# Minibinder variants against a MarR-family regulator

The target is a bacterial transcriptional regulator of the MarR family. Its site is a mostly helical surface, rich in alanine, with adjoining loops and several charged side chains.

Target sequence: MNKNVDAALHAVFEANRILRDAGEHLAAAAGQTHSRRMILQAAGEGATVPDIARRLGLQRQSVQRVADELVHEGLARYEDNPQHRRSQLLVVTKAGDAALAVIHRAHAKWVDDIEAAVGPLDWAALRAGLERITRAVRDQDAPVSVTSRRSERDAHGASRK

Starting minibinder, 63 residues: MSEVFRNFSPEEMRDEERFARSAMRKLRRRGPGAVREGRQLFAEAAEDGSESAEEIYELLLEL

Co-folded model of the target and the binder:
């Protein structure tokens, strides 16, 4: 086992935990949670709950519950979807934009503080390395497409759902 | 006549007031330091030209 690779992967898990906790602190500056901030950002000028859930990798029911709360609190509203008569768009209100602006301002200060505290670092190379790791893991979980036999079995089995 | 007092209707409360009340409740649960920080952040956003942030700031001062 390469101990440097193992240590780097553990560092990624710890960094994710610490950065997610910091995200809660930034959202709390506007009286929000991290998930409510993410959903507000994803809604923007209009998006359906299913689209938001897909983009964020969240359960549709969980996004719907948060969206209803955001609407109740004046941060968002439902509007008719001109493309689909029976679906609604979640749209951020001016109050929601103000809340996002506050959170973004706090985030920008936090990013600047991190950069100053860390000192010289090739942030682009770091991001690229992390993206290579995630891509490699996704490829390991993907169906074996080289032989195509797995794809044939998946097609037959999936059609009964 | 009946619409002259729409700002007093609970069901038609402005988005900024609805948010300010919810935000203040949450900020107070975190403590008076969080309330002061929240007020300051909205004041700063108001100085950048956000009218909704200005209204929210004024409401946070009153609540």
């Amino acid at each position: 086992m390469n101990k440097n690779v193992d240590a780097a992967l553990h560092a990624v898990f710890e960094a994710n935990r610490i950065l997610r906790d910091a995200g809660e602190h930034l959202a709390a500056a506007a009286g929000q949670t991290h998930s409510r901030r993410m959903i507000l950002q994803a809604a923007g000028e209009g998006a359906t709950v299913p689209d938001i859930a897909r983009r964020l990798g969240l359960q549709r029911q969980s996004v719907q519950r948060v969206a209803d709360e955001l609407v109740h609190e004046g941060l968002a509203r439902y509007e008719d979807n001109p493309q689909h008569r029976r679906s609604q768009l979640l749209v951020v209100t001016k109050a929601g934009d103000a809340a996002l602006a506050v959170i973004h301002r706090a985030h920008a200060k936090w990013v600047d503080d991190i950069e100053a505290a860390v000192g010289p670092l090739d942030w682009a190379a770091l991001r690229a390395g992390l993206e290579r790791i995630t891509r490699a893991v996704r490829d390991q979980d993907a169906p074996v497409s080289v032989t195509s036999r797995r794809s044939e079995r998946d097609a037959h089995g999936a059609s009964r759902k | 006549m009946s619409e002259v007092f729409r700002n007093f209707s609970p069901e038609e409360m402005r988005d900024e007031e609805r948010f300010a009340r919810s935000a203040m409740r949450k900020l107070r649960r975190r403590g008076p330091g969080a309330v002061r920080e929240g007020r300051q952040l909205f004041a700063e956003a108001a100085e950048d030209g956000s009218e909704s942030a200005e209204e929210i700031y004024e409401l946070l001062l009153e609540l």

All structures and binding effects described here come from computation rather than experiment. Each trial mutates the incumbent, the best binder so far, and is compared with it.

## Trial 1: Phe19Lys

Phe19, in binder helix 1, rests against target Leu75 and Ala99 and shares a backbone hydrogen bond with target Glu73. What does lysine do here?

Prediction: The variant ranks far worse and cannot be placed reliably on the target. Burying a charge in this nonpolar patch is probably costly.

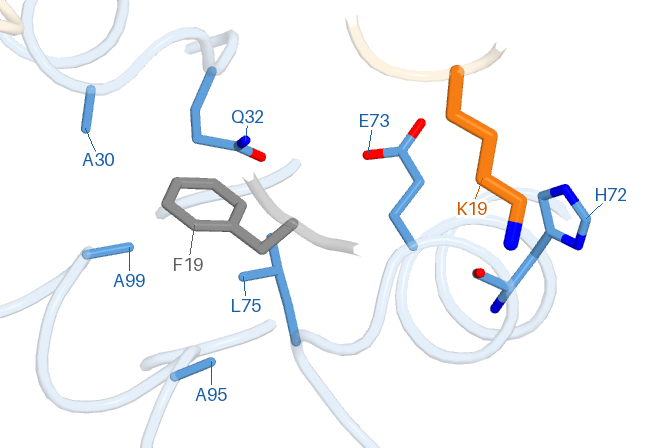
Phe19Lys overlaid on the incumbent's pose near target Leu75 and Ala99, with the old side chain gray, the new one orange and target residues blue. Each close-up shows one of several predicted models, with close polar atoms joined by dashes; only those that persist from model to model count as bonds in the text.

## Trial 2: Lys26Trp/Phe42Val

Lys26, in binder helix 1, forms a salt bridge with target Glu73 and lies by Gly31 and Arg36. Phe42, in binder helix 2, covers target Ala98, Ala99 and Val102. How do tryptophan and valine compare?

Prediction: Predicted affinity is much lower, and no dependable pose emerges. Either the lost charge pair or the reduced nonpolar cover could be responsible.

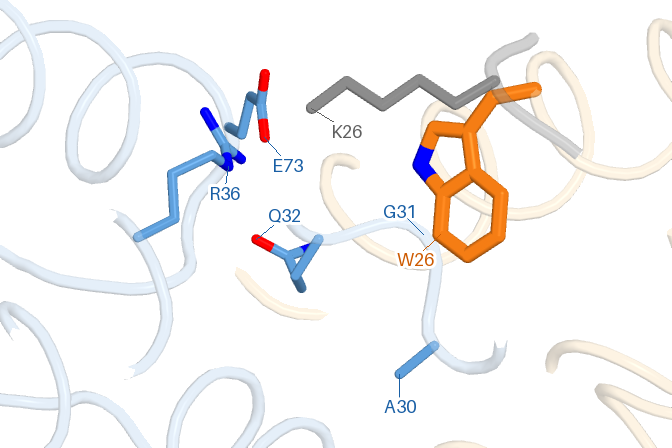
Lys26Trp near target Gly31, Arg36 and Glu73.

## Trial 3: Phe19Tyr/Ala45Val

Binder Phe19 meets target Leu75 and Ala99, while Ala45, in binder helix 2, grazes target Val102 and Arg105. What happens when both grow?

Prediction: The calculation strongly disfavors the pair and leaves its placement uncertain. This trial alone cannot separate the two mutations.

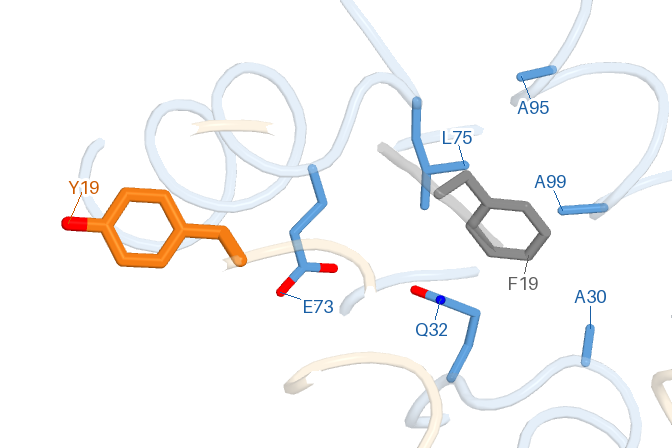
Phe19Tyr overlaid on the incumbent's pose near target Ala30, Leu75 and Ala99.

## Trial 4: Phe19Tyr

What if the binder's Phe19 ring, beside target Leu75 and Ala99, gains a hydroxyl and nothing else changes?

Prediction: Predicted affinity is much higher, and Tyr19 is carried forward. It keeps the old contacts, reaches target Ala95 and hydrogen-bonds to the target's Ala30 backbone. Binder Lys26 also gains a bond to the target's Gly31 backbone. The hydroxyl probably anchors a ring that already fits. The result implicates Ala45Val in trial 3, perhaps through crowding or valine's poor suitability for helices.

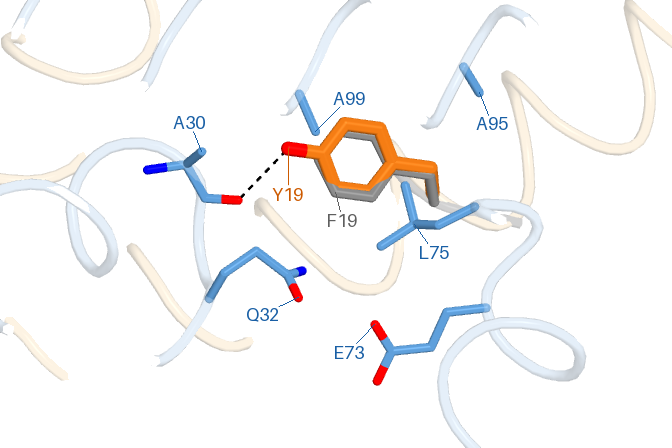
Phe19Tyr among target Ala30, Leu75, Ala95 and Ala99.

## Trial 5: Leu27Ile

Leu27, in binder helix 1, brushes target Ala28, Ala29 and Gly31. Does switching to its isomer matter?

Prediction: The mutation is predicted to impair binding. Ile27 stays peripheral, and binder Arg18 gains contact with target Glu73, but binder Lys26 loses its bond to target Gly31. Branching nearer the backbone may disturb that neighbor.

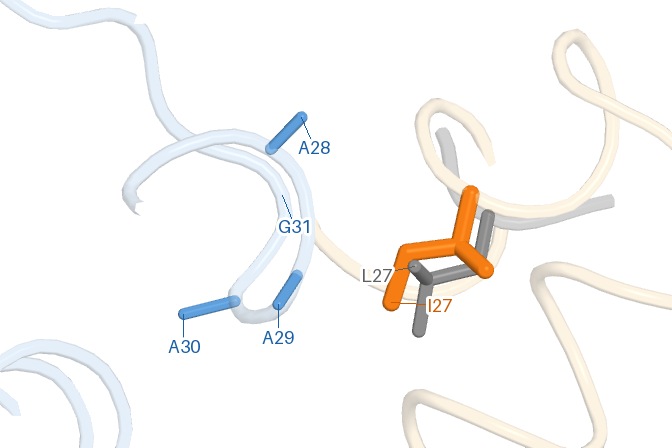
Leu27Ile beside target Ala28 through Gly31.

## Trial 6: Glu16Gln/Arg30Val

In binder helix 1, Glu16 skims target Ala95, and Arg30 leans on target Ala28 and hydrogen-bonds to its backbone. What follows from removing both charges?

Prediction: The pair ranks far worse, with no trustworthy pose. Valine's side chain cannot donate a hydrogen bond, a plausible cause, although Gln16 may contribute.

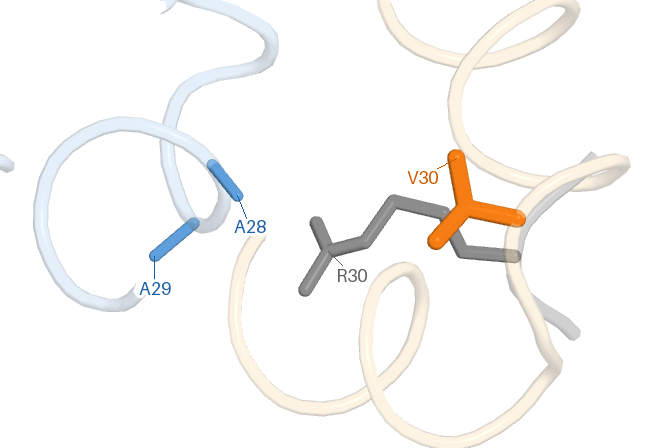
Arg30Val overlaid on the incumbent's pose near target Ala28 and Ala29.

## Trial 7: Ala23Met

Ala23, in binder helix 1, only just reaches target Ala30. How does a longer side chain fare?

Prediction: Methionine is predicted to improve binding and joins the incumbent. It settles against target Ala30, probably filling spare room. Binder Glu37 and Leu41 gain contact with target Ala29, while binder Tyr19 loses contact with target Ala95.

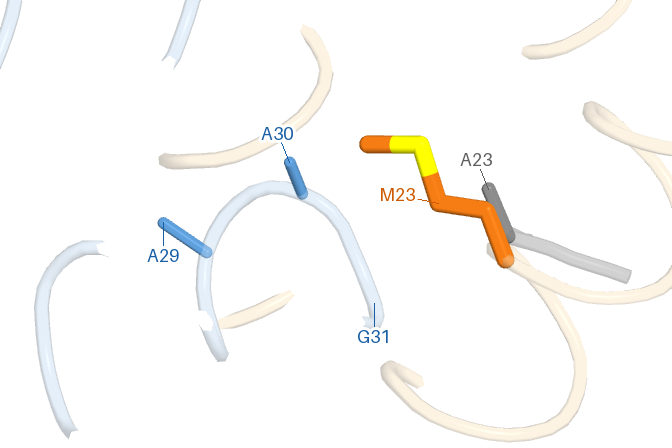
Ala23Met beside target Ala29, Ala30 and Gly31.

## Trial 8: Ala53Asp

Ala53, in binder helix 3, lightly touches target Ala98. What is the effect of an acid here?

Prediction: Aspartate is heavily disfavored by the calculation, and the complex is poorly defined. A carboxylate may lose water here without finding a polar partner.

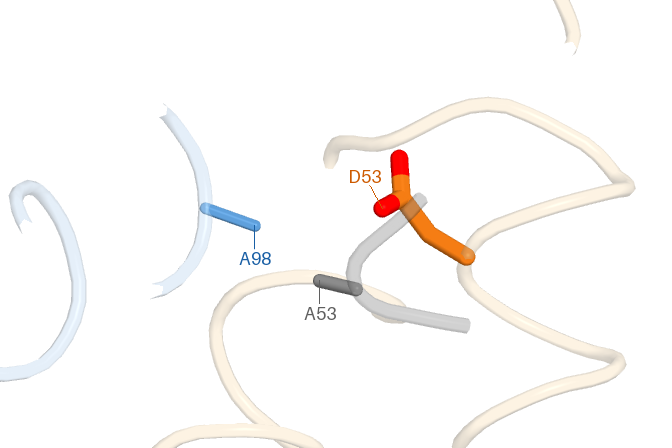
Ala53Asp overlaid on the incumbent's pose near target Ala98.

## Trial 9: Arg18His/Tyr19Asn

Binder Arg18 bonds to the target's His72 backbone and touches Gly74. Binder Tyr19 spans target Ala30, Leu75 and Ala99. How do shorter polar residues compare?

Prediction: Predicted affinity is far lower, and the binder finds no convincing placement. Losing the tyrosine ring seems the likelier cause, but neither mutation is tested alone.

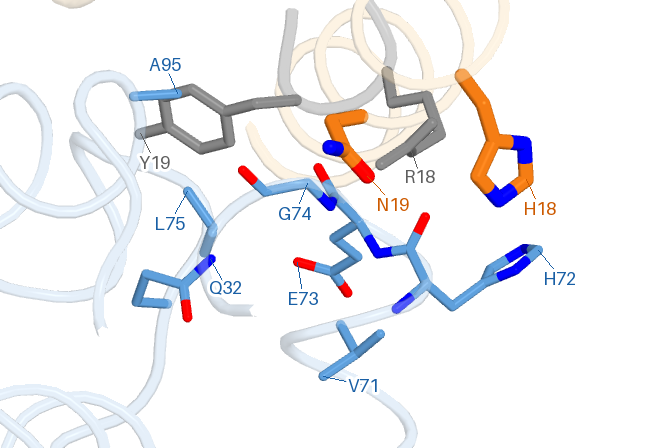
Arg18His/Tyr19Asn overlaid on the incumbent's pose near target His72, Gly74 and Leu75.

## Trial 10: Leu41Ala

Leu41, in binder helix 2, lies against target Ala29 and Val102. What does trimming it do?

Prediction: The change is predicted to diminish binding. Ala41 scarcely reaches either residue. Other contacts shift, with binder Ala45 meeting target Val102, but apparently do not make up for leucine's bulk.

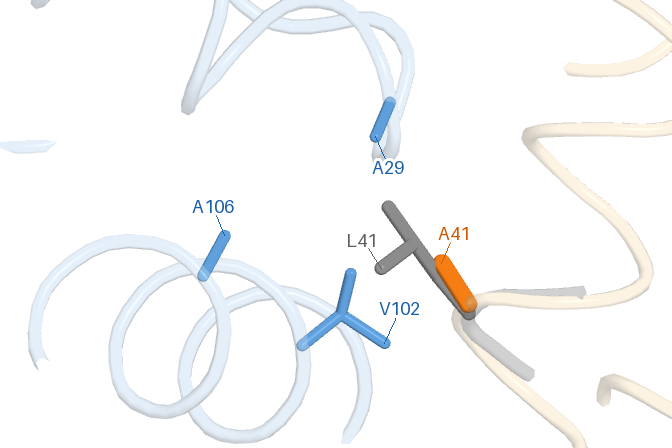
Leu41Ala near target Ala29 and Val102.

## Trial 11: Lys26Tyr/Leu27Ile

Binder Lys26 engages target Glu73 and the Gly31 backbone, while binder Leu27 grazes target Ala28, Ala29 and Gly31. What comes of tyrosine and isoleucine?

Prediction: This variant ranks far worse and lacks a reliable pose. Ile27 was already unfavorable in an earlier incumbent, and losing lysine's polar contacts probably adds to the cost.

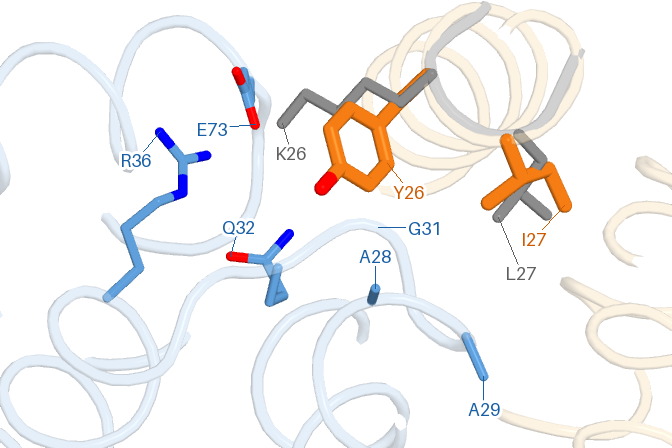
Lys26Tyr/Leu27Ile near target Ala28, Gly31 and Glu73.

## Trial 12: Arg30Pro

Binder Arg30 touches target Ala28 and bonds to its backbone. How does proline do in its place?

Prediction: Proline is predicted to impair binding severely, leaving the pose unresolved. It cannot supply that hydrogen bond and may also distort the end of helix 1.

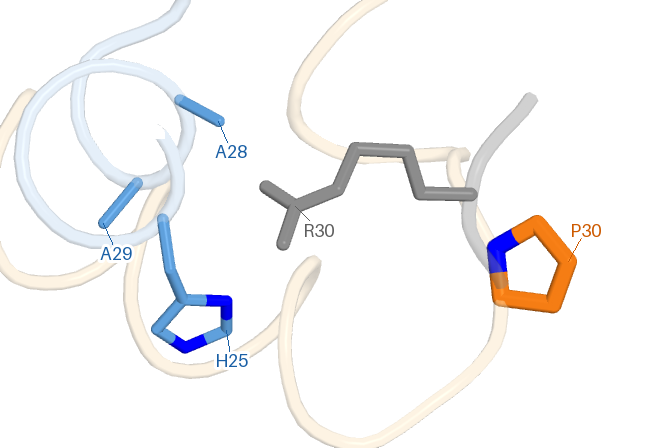
Arg30Pro overlaid on the incumbent's pose near target His25, Ala28 and Ala29.

## Trial 13: Tyr19Phe/Met23Leu

Binder Tyr19 and Met23 both meet target Ala30, through a hydrogen bond and nonpolar contact respectively. What if they become phenylalanine and leucine?

Prediction: The calculation strongly disfavors the pair and gives no credible placement. The missing hydroxyl is a likely cause, given trial 4, though Leu23 is not isolated.

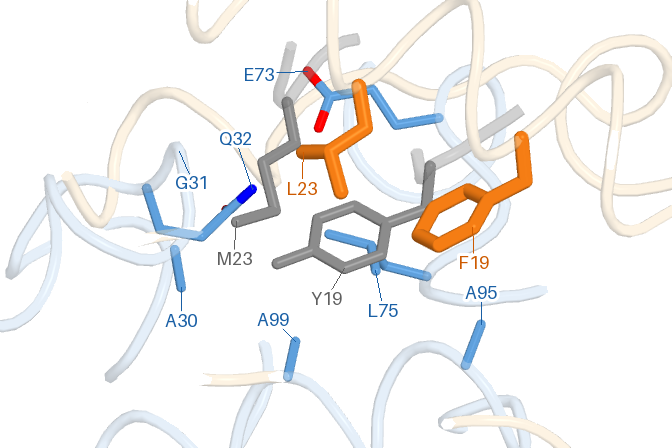
Tyr19Phe/Met23Leu overlaid on the incumbent's pose near target Ala30 and Leu75.

## Trial 14: Glu16Leu/Met23Leu

Binder Glu16 now rests on target Ala95, and binder Met23 on target Ala30. How does leucine fare at both positions?

Prediction: The pair is predicted to boost binding and becomes the incumbent. Leu16 contacts target Lys94 and Ala95, while Leu23 holds target Ala30. Binder Phe8 and Glu12 also reach target Lys94, though some contacts with target Ala29 and Glu73 lapse. Leu16 plausibly suits alanine and lysine's hydrocarbon stem, but neither mutation can take sole credit.

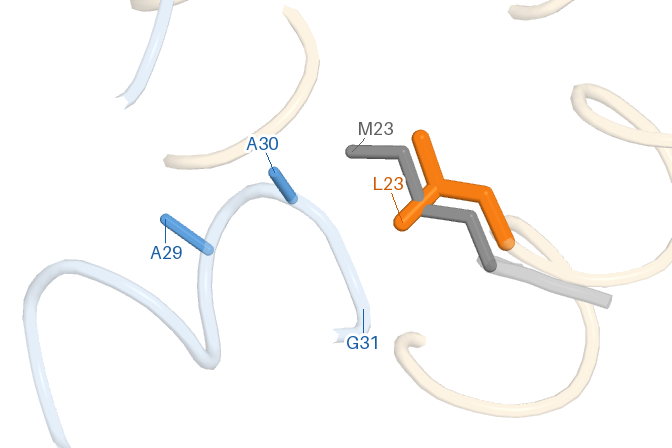
Met23Leu beside target Ala29, Ala30 and Gly31.

## Trial 15: Ser50Gln/Ile56Leu

Ser50, in a binder loop, skims target Ala101, and Ile56, in binder helix 3, skims target Ala98. What do glutamine and leucine change?

Prediction: The ranking is about the same, so the incumbent stays. Gln50 lies against target Ala98 and Ala101, and Leu56 remains marginal. Binder Leu16 loses contact with target Lys94, so gains and losses may cancel.

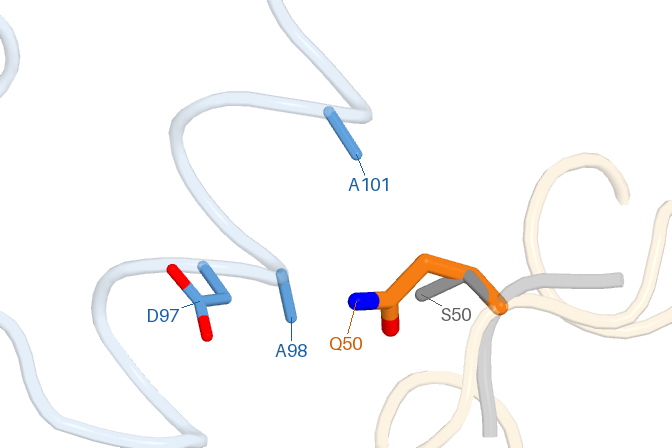
Ser50Gln near target Asp97, Ala98 and Ala101.

## Trial 16: Arg18Lys

Binder Arg18 now lies along target Glu73 and Gly74 without a hydrogen bond. How does lysine compare?

Prediction: Predicted affinity is essentially unchanged, and Arg18 is retained. Lysine makes the same contacts, suggesting that either long, basic side chain serves.

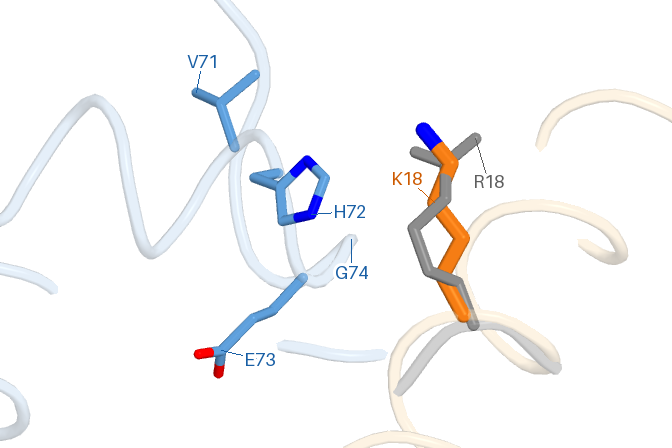
Arg18Lys beside target His72, Glu73 and Gly74.

## Trial 17: Glu11Gln

Glu11, in binder helix 1, forms a salt bridge with target Arg77. What happens with a neutral amide?

Prediction: The variant ranks about level and is not adopted. Gln11 only brushes target Arg77. The bridge may matter little because binder Asp15 also pairs with that arginine.

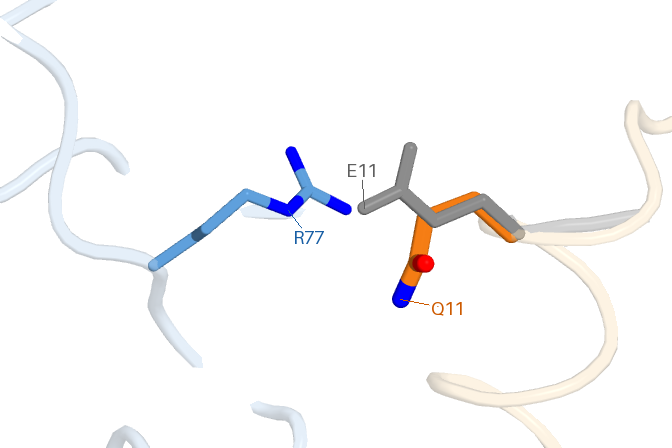
Glu11Gln beside target Arg77.

## Trial 18: Arg30Tyr

Binder Arg30 still bonds to the target's Ala28 backbone. What does an aromatic replacement do?

Prediction: Tyrosine ranks worse, so Arg30 stays. Tyr30 makes no lasting target contact, although binder Ala45 gains one with target Ala101. The lost hydrogen bond probably explains the decline.

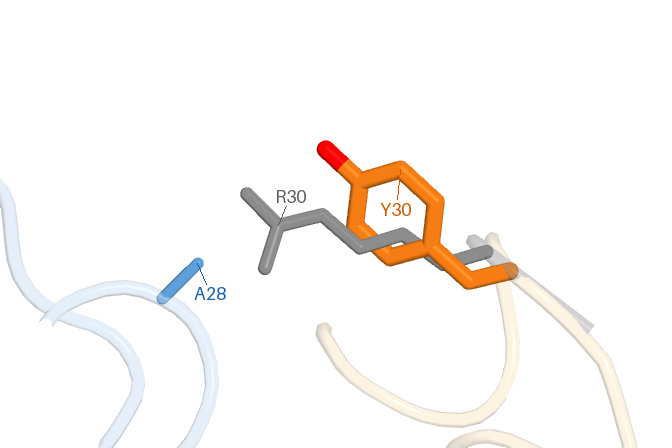
Arg30Tyr near target Ala28.

## What this target wants from a binder

The best design comes from trial 14. It carries Glu16Leu/Phe19Tyr/Ala23Leu relative to the start, ranks far better, and has a confidently predicted interface.

Final sequence: MSEVFRNFSPEEMRDLERYARSLMRKLRRRGPGAVREGRQLFAEAAEDGSESAEEIYELLLEL

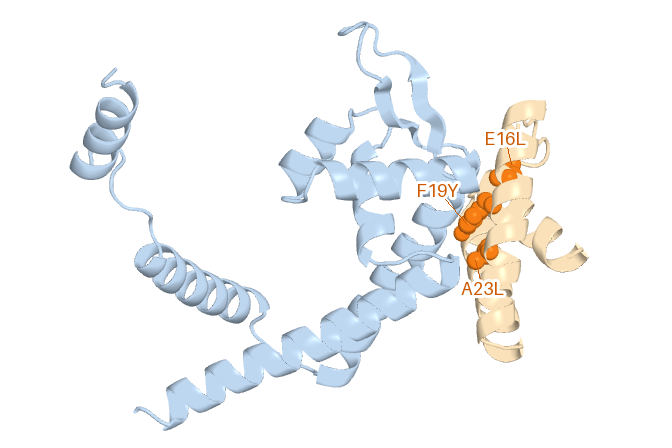
The final complex, with the target pale blue, the binder pale orange and the side chains of Glu16Leu/Phe19Tyr/Ala23Leu as orange spheres.

The predictions favor tyrosine at binder position 19, covering target Leu75, Ala95 and Ala99 while bonding to the Ala30 backbone. Around it they favor substantial nonpolar side chains: binder Leu16 on target Lys94 and Ala95, leucine or methionine at binder position 23 on target Ala30, and binder Leu41 and Phe42 over target Val102.

Among the binder's polar residues, they favor keeping Lys26 for target Gly31 and Glu73, and Arg30 for the target's Ala28 backbone. The evidence for positions 16, 26 and 42 comes only from paired mutations. Untested salt bridges link binder Asp15 to target Arg77, and binder Glu44 and Asp48 to target Arg105. Binder positions 11, 18, 50 and 56 tolerate the mild changes tried.

In the binder, the predictions argue against lysine at 19, aspartate at 53, beta-branched residues at 27 and probably 45, shortening Leu41, and giving up the hydrogen bond of Arg30.